Researcher: The target is the GAF domain of the Escherichia coli diguanylate cyclase DgcP.

Target sequence: SLESLVRQLLEMLEMVTDMESTYLTKVDVEARLQHIMFARNSQKMYIPENFTVSWDYSLCKRAIDENCFFSDEVPDRWGDCIAARNLGITTFLSTPIHLPDGSFYGTLCAASSEKRQWSERAEQVLQLFAGLIAQYI

Starting minibinder: HLTKKEKEEAAEKEAKRVGEKYKDRIDDVTDEDIEEIVKNVKDEDKKRFFARLLTLLLSDKNLTKEEKREILQMIARLMVELN

Folding the sequences together gives this model.
Amino acid sequence: SLESLVRQLLEMLEMVTDMESTYLTKVDVEARLQHIMFARNSQKMYIPENFTVSWDYSLCKRAIDENCFFSDEVPDRWGDCIAARNLGITTFLSTPIHLPDGSFYGTLCAASSEKRQWSERAEQVLQLFAGLIAQYI
Amino acid sequence: HLTKKEKEEAAEKEAKRVGEKYKDRIDDVTDEDIEEIVKNVKDEDKKRFFARLLTLLLSDKNLTKEEKREILQMIARLMVELN
Repeated sequence: SLESLVRQLLEMLEMVTDMESTYLTKVDVEARLQHIMFARNSQKMYIPENFTVSWDYSLCKRAIDENCFFSDEVPDRWGDCIAARNLGITTFLSTPIHLPDGSFYGTLCAASSEKRQWSERAEQVLQLFAGLIAQYI
Repeated sequence: HLTKKEKEEAAEKEAKRVGEKYKDRIDDVTDEDIEEIVKNVKDEDKKRFFARLLTLLLSDKNLTKEEKREILQMIARLMVELN
């Protein structure tokens, strides 16, 4: 199932990124809403599964708009993203998910309350997983 | 055609098999080993995907041997489930 696939991928992403929370979102651009489909939280930071937040003020939209998919200084770079500040996110890594027809589905994300180093390999794995998810949807 | 339970059992069996096979030389896995790991994947695009994923992750210098073994087991489960 999609859930079984995604939960396995989120577990691998934690191992590869060393980030305590990994999650999949679906975005409704017209409604300006981001829905957290599946989340894995291995420490005290909590990304709430099945929760819907504003797309306009999300780290994911900010990353796409700035073409910058990693920050280990989220409070300094994107501190006006209130939800992220309230969650305590310090490090954020993401990639957009495009379906085979090219349409934007959502994002695949990793986040930590602690500083983590950027890794090109981790970003490559995230991108590969996003591609696999897009084919399965 | 396997039932959901039969697929889950096959996936776990394959994960254990490959995890044990490579546990002592996970850092030395070759392209030939990767071809053997993915050989039963029916879809050629999926086979290339899994081969590329294994190549990327098993060559990662920042992952420990145990982390690589766990990743191999997870990939093996996925190969069976998606097959």

Modeller: Every structure and outcome here is a computed prediction, not a laboratory measurement.

Researcher: Is the target predicted to be bound less tightly after the binder swap Leu56Gly?

Modeller: Yes, less tightly. Leu56, in binder helix 3, rests against the target's Arg121, Gln124 and Val125, while the glycine variant cannot be placed reliably. Losing the side chain probably leaves a gap and loosens the helix. The starting design remains our reference.

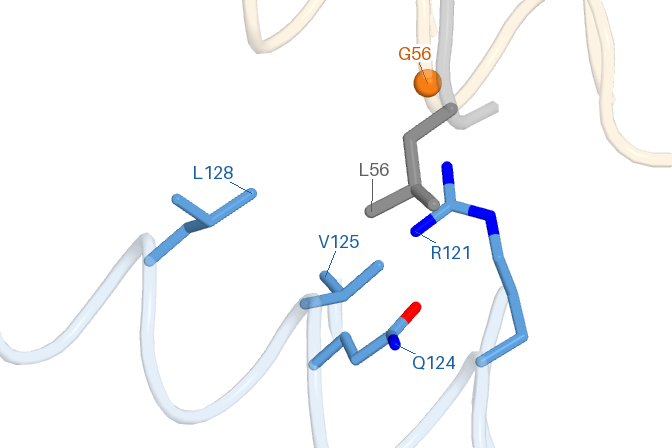
Leu56Gly, with the old side chain gray, the new residue orange, and target Arg121, Gln124, Val125 and Leu128 blue. Dashes in these pictures mark polar contacts in a single prediction; only those that persist from model to model count as bonds in the text.

Researcher: Is modelled binding impaired by Ile75Lys?

Modeller: Yes, impaired. Ile75, in binder helix 4, only grazes the target's Met12, yet with lysine the binder's position becomes uncertain. A charge may be costly to bury beside that nonpolar surface.

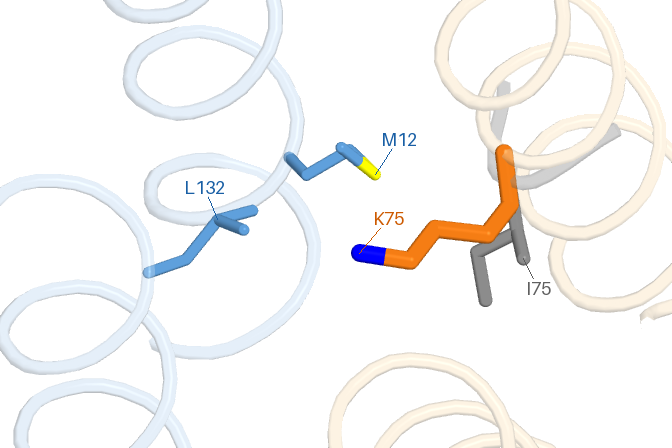
Ile75Lys beside target Met12 and Leu132.

Researcher: How does Ile71Leu stack up against the reference on predicted binding?

Modeller: Ahead of it, so it becomes the reference. From helix 4, isoleucine reaches only the target's Met15, whereas leucine also meets Met12 and Val16. The two are the same size, but leucine branches farther from the backbone, which seems to suit this patch. Elsewhere, binder Leu53 gains contact with target Val125, and binder Leu56 stops leaning on target Arg121.

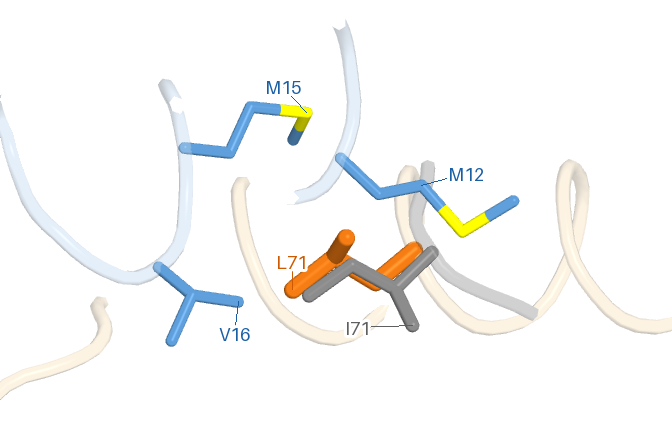
Ile71Leu with target Met12, Met15 and Val16.

Researcher: Should we expect a looser hold on the target after Leu78Tyr?

Modeller: Yes, a much looser one is predicted. In the reference, Leu78 of helix 4 lies against the target's Leu5. With tyrosine, no dependable arrangement emerges, perhaps because its ring and hydroxyl fit poorly into a small nonpolar space.

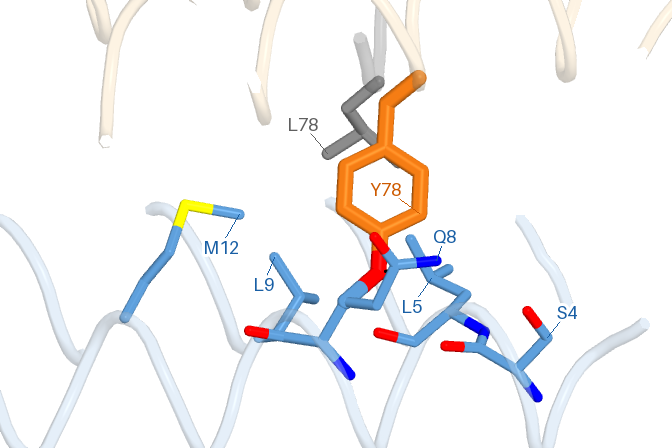
Leu78Tyr among target Ser4, Leu5, Gln8, Leu9 and Met12.

Researcher: Does Arg52Trp impair predicted binding?

Modeller: Yes, severely. Arg52, in helix 3, contacts the target's Leu128, and the tryptophan variant has no trustworthy placement. Arginine's flexible stem can cover a leucine while its charge stays in water, something a rigid ring probably cannot imitate.

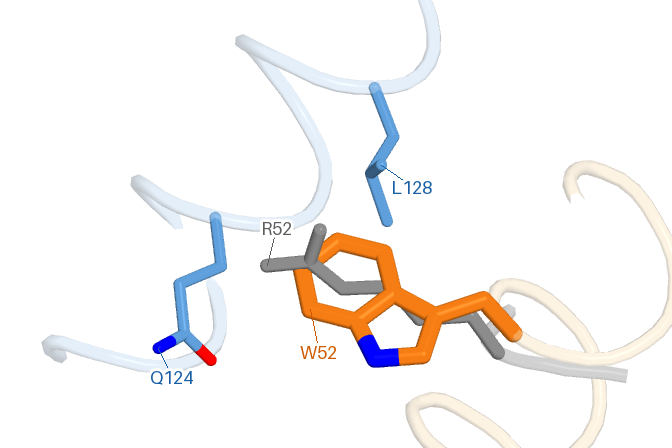
Arg52Trp near target Gln124 and Leu128.

Researcher: Where does the variant with Leu53Ser and Leu82Met stand against the reference?

Modeller: Far behind on predicted binding. Leu53, in helix 3, meets the target's Val125 and Phe129, and Leu82, in helix 4, meets the target's Tyr136. With both swapped, the complex is uncertain. A small polar serine would plausibly leave that hydrophobic patch uncovered, but neither swap can be blamed alone.

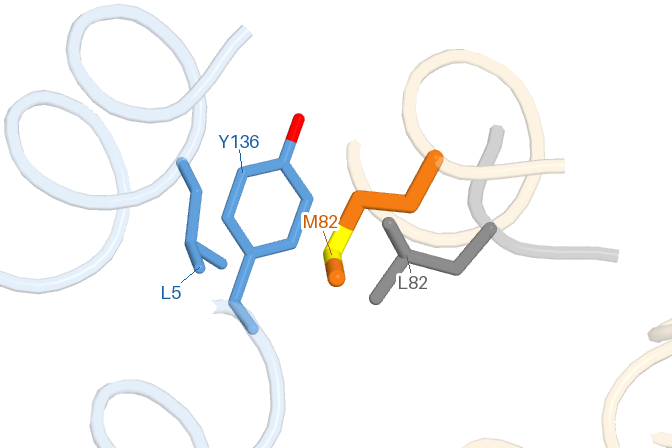
Leu82Met with target Leu5 and Tyr136.

Researcher: Will the modelled grip be weaker after Leu78Gln?

Modeller: Yes, far weaker. Leucine's contact with target Leu5 gives way to a complex too uncertain to read. Glutamine is close to leucine in size, so its polar amide is the likelier problem.

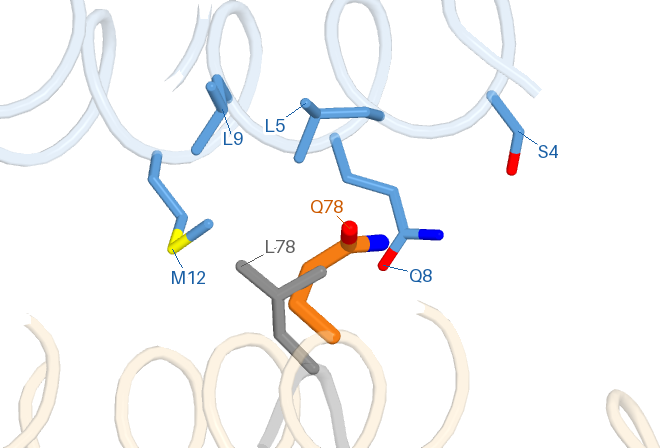
Leu78Gln among target Ser4, Leu5, Gln8, Leu9 and Met12.

Researcher: Is computed binding impaired by Lys46Leu together with Glu81Gln?

Modeller: Not at all; it's predicted to be greatly enhanced, and both swaps join the reference. In helix 3, Lys46 hydrogen-bonds to the target's Tyr136, whereas Leu46 just brushes that residue and target Leu132. In helix 4, Gln81 keeps the hydrogen bond that glutamate makes to target Gln8. Removing charges beside a nonpolar surface may help, though the contacts neither explain so large a gain nor show which swap supplies it.

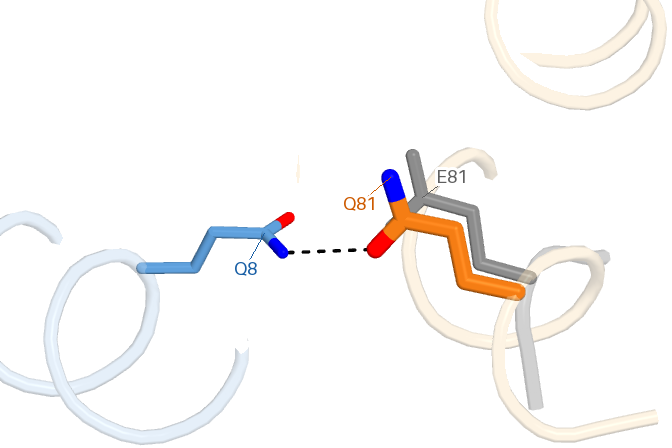
Glu81Gln beside target Gln8.

Researcher: How does Leu71Phe compare with this reference on binding?

Modeller: Far behind it in the prediction. Leu71 nestles among the target's Met12, Met15 and Val16, but the phenylalanine variant cannot be positioned with confidence. Being hydrophobic is apparently insufficient, and the ring may be too broad.

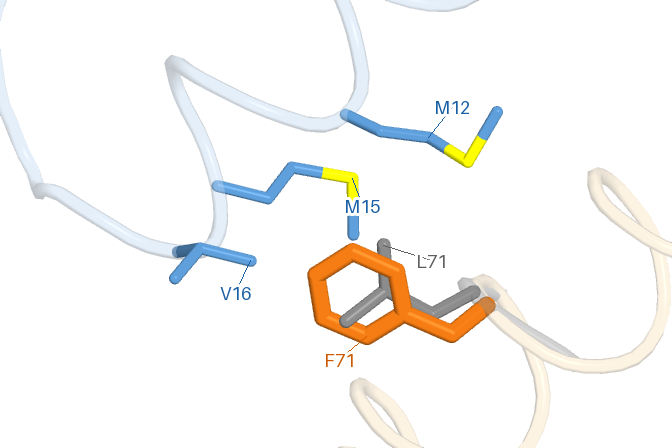
Leu71Phe with target Met12, Met15 and Val16.

Researcher: Is the target expected to be held less tightly after Leu78Phe?

Modeller: Yes, much less tightly. Leucine touches target Leu5, while phenylalanine leaves the modelled docking in doubt. Since it lacks tyrosine's hydroxyl and still fares badly, the position seems sensitive to shape as well as polarity.

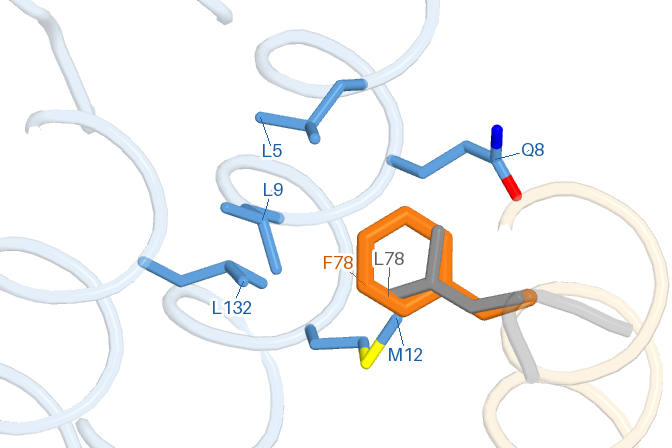
Leu78Phe among target Leu5, Gln8, Leu9, Met12 and Leu132.

Researcher: Does predicted binding suffer with Leu56Arg plus Gln81His?

Modeller: Yes, heavily. In the reference, binder Leu56 contacts target Gln124 and binder Gln81 hydrogen-bonds to target Gln8. The variant's contacts cannot be trusted. Arginine might be repelled by the target's nearby Arg121, and histidine might miss the hydrogen bond, but their effects cannot be separated.

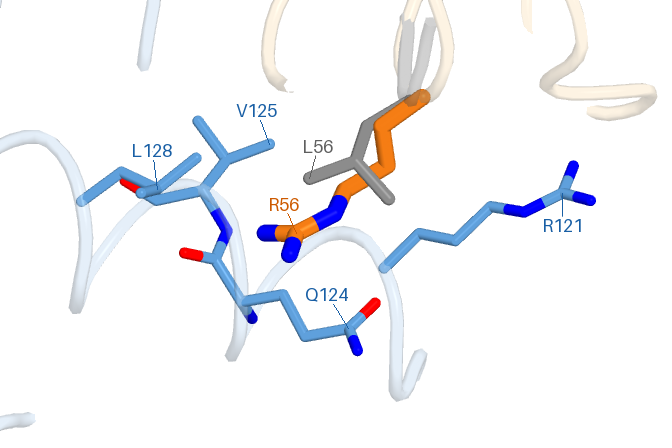
Leu56Arg, with the variant laid onto the earlier design's pose, near target Arg121, Gln124, Val125 and Leu128.

Researcher: How does Glu67Trp measure up to the reference?

Modeller: Far behind on computed binding. Both side chains reach from helix 4 to the target's Met15, and binder Met74 even gains a contact with that methionine. The contacts don't explain the drop.

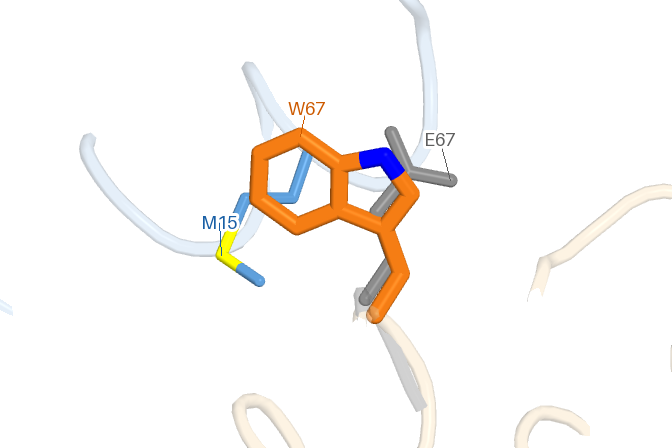
Glu67Trp beside target Met15.

Researcher: Will the target be bound less tightly with Asp60Phe and Met74Ile?

Modeller: Yes, far less tightly, by prediction. In a binder loop, Phe60 keeps aspartate's contact with target Arg121 and adds target Val16. In helix 4, Ile74 meets target Glu11 and Met12, as methionine does. Binder Leu78 gains target Gln8, but binder Leu53 loses target Val125 and binder Leu71 loses target Val16. The pair may disturb existing packing that matters more than the additions.

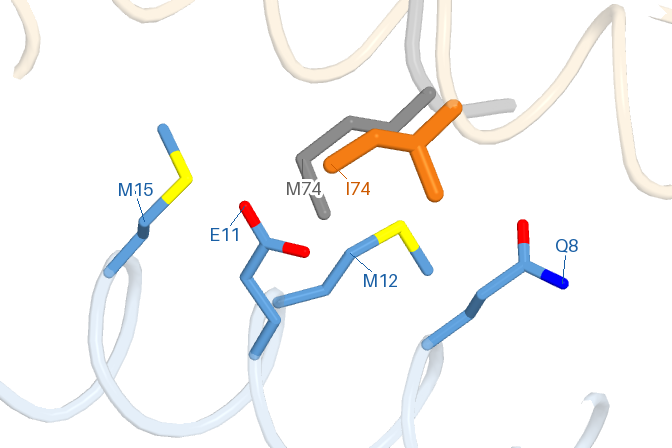
Met74Ile with target Gln8, Glu11, Met12 and Met15.

Researcher: Is modelled binding harmed by Leu71His?

Modeller: Yes, badly. Leucine's fit against target Met12, Met15 and Val16 is replaced by an unreliable placement. Histidine brings a flat ring, as phenylalanine does, and adds polarity, both probably unwelcome here.

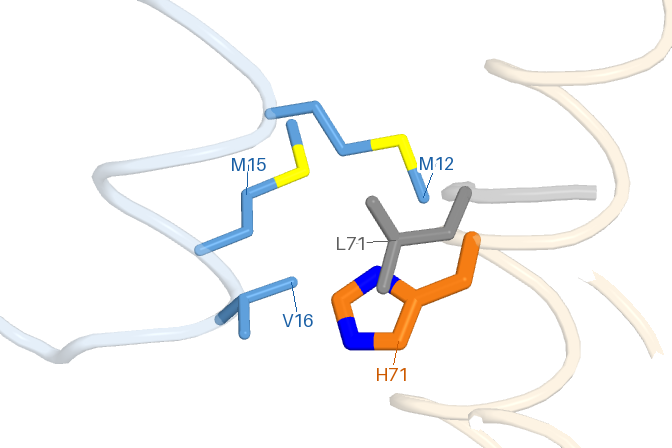
Leu71His with target Met12, Met15 and Val16.

Researcher: How does Glu67Lys stack up against the reference?

Modeller: Far ahead on predicted binding, and it becomes the reference. Lysine keeps the contact with target Met15 and adds a hydrogen bond to its backbone, while binder Leu53 gains target Leu128. Unlike glutamate, lysine can donate a hydrogen bond to a backbone carbonyl. Its charge may also suit the target's nearby Asp18, although no salt bridge is predicted.

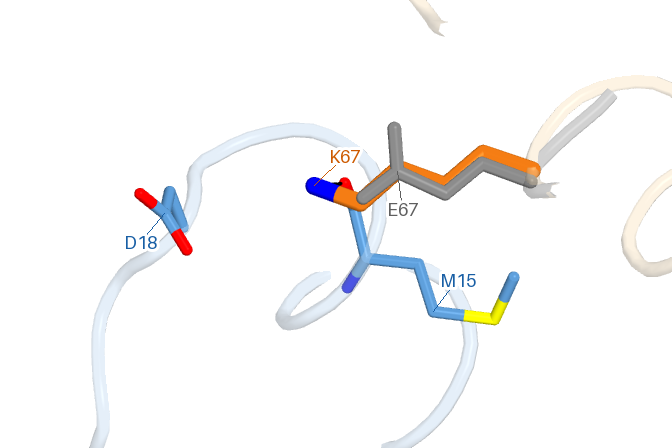
Glu67Lys near target Met15 and Asp18.

Researcher: Is the predicted hold looser after Lys67Leu?

Modeller: Yes, much looser, so lysine stays. Leucine still touches target Met15, but the backbone hydrogen bond disappears, as does binder Leu53's contact with target Leu128. Every side chain tried at binder position 67 touches Met15, which suggests that lysine's advantage lies in its charged tip.

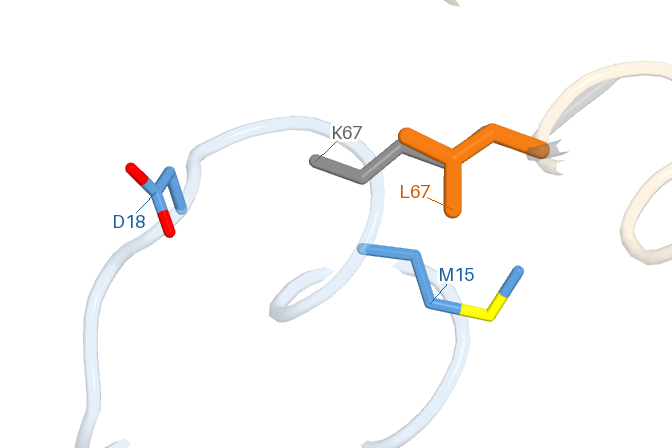
Lys67Leu near target Met15 and Asp18.

Researcher: Which design comes out best overall?

Modeller: The one carrying Lys46Leu, Glu67Lys, Ile71Leu and Glu81Gln, which is predicted to bind far better than the start.

Its sequence: HLTKKEKEEAAEKEAKRVGEKYKDRIDDVTDEDIEEIVKNVKDEDLKRFFARLLTLLLSDKNLTKEKKRELLQMIARLMVQLN

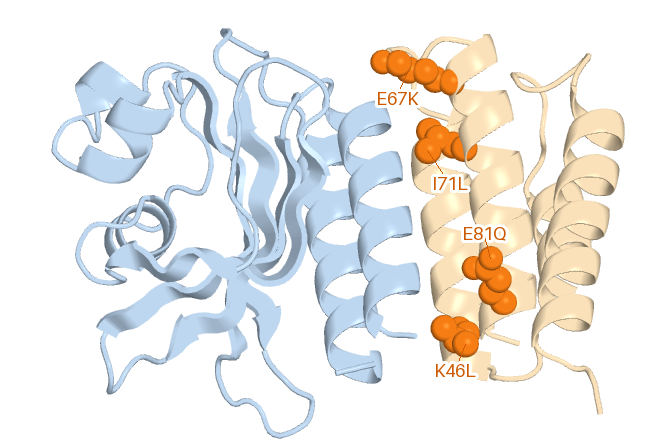
The whole final complex, with the target pale blue, the binder pale orange, and side chains that differ from the start as orange spheres.

Researcher: What does this target want from a binder?

Modeller: The predictions favor closely fitting nonpolar side chains along binder helices 3 and 4. On helix 3, Phe49, Leu53 and Leu56 cover the target's Gln124, Val125, Leu128, Phe129 and Leu132, helped by Arg52, while Leu57 meets target Val16. On helix 4, leucine is preferred at 71, against target Met12, Met15 and Val16, and at 78, against target Leu5. Binder Met74 and Leu82 extend that surface.

Around it, the predictions favor lysine at 67, bonding to the backbone of target Met15, and Leu46 with Gln81 as a pair, keeping the hydrogen bond to target Gln8. Binder Ser59 also hydrogen-bonds to target Arg121.

They argue against rings at binder positions 52, 67, 71 and 78, glycine at 56, lysine at 75 and glutamine at 78. Extra hydrophobic bulk appears to be no substitute for a side chain whose shape fits.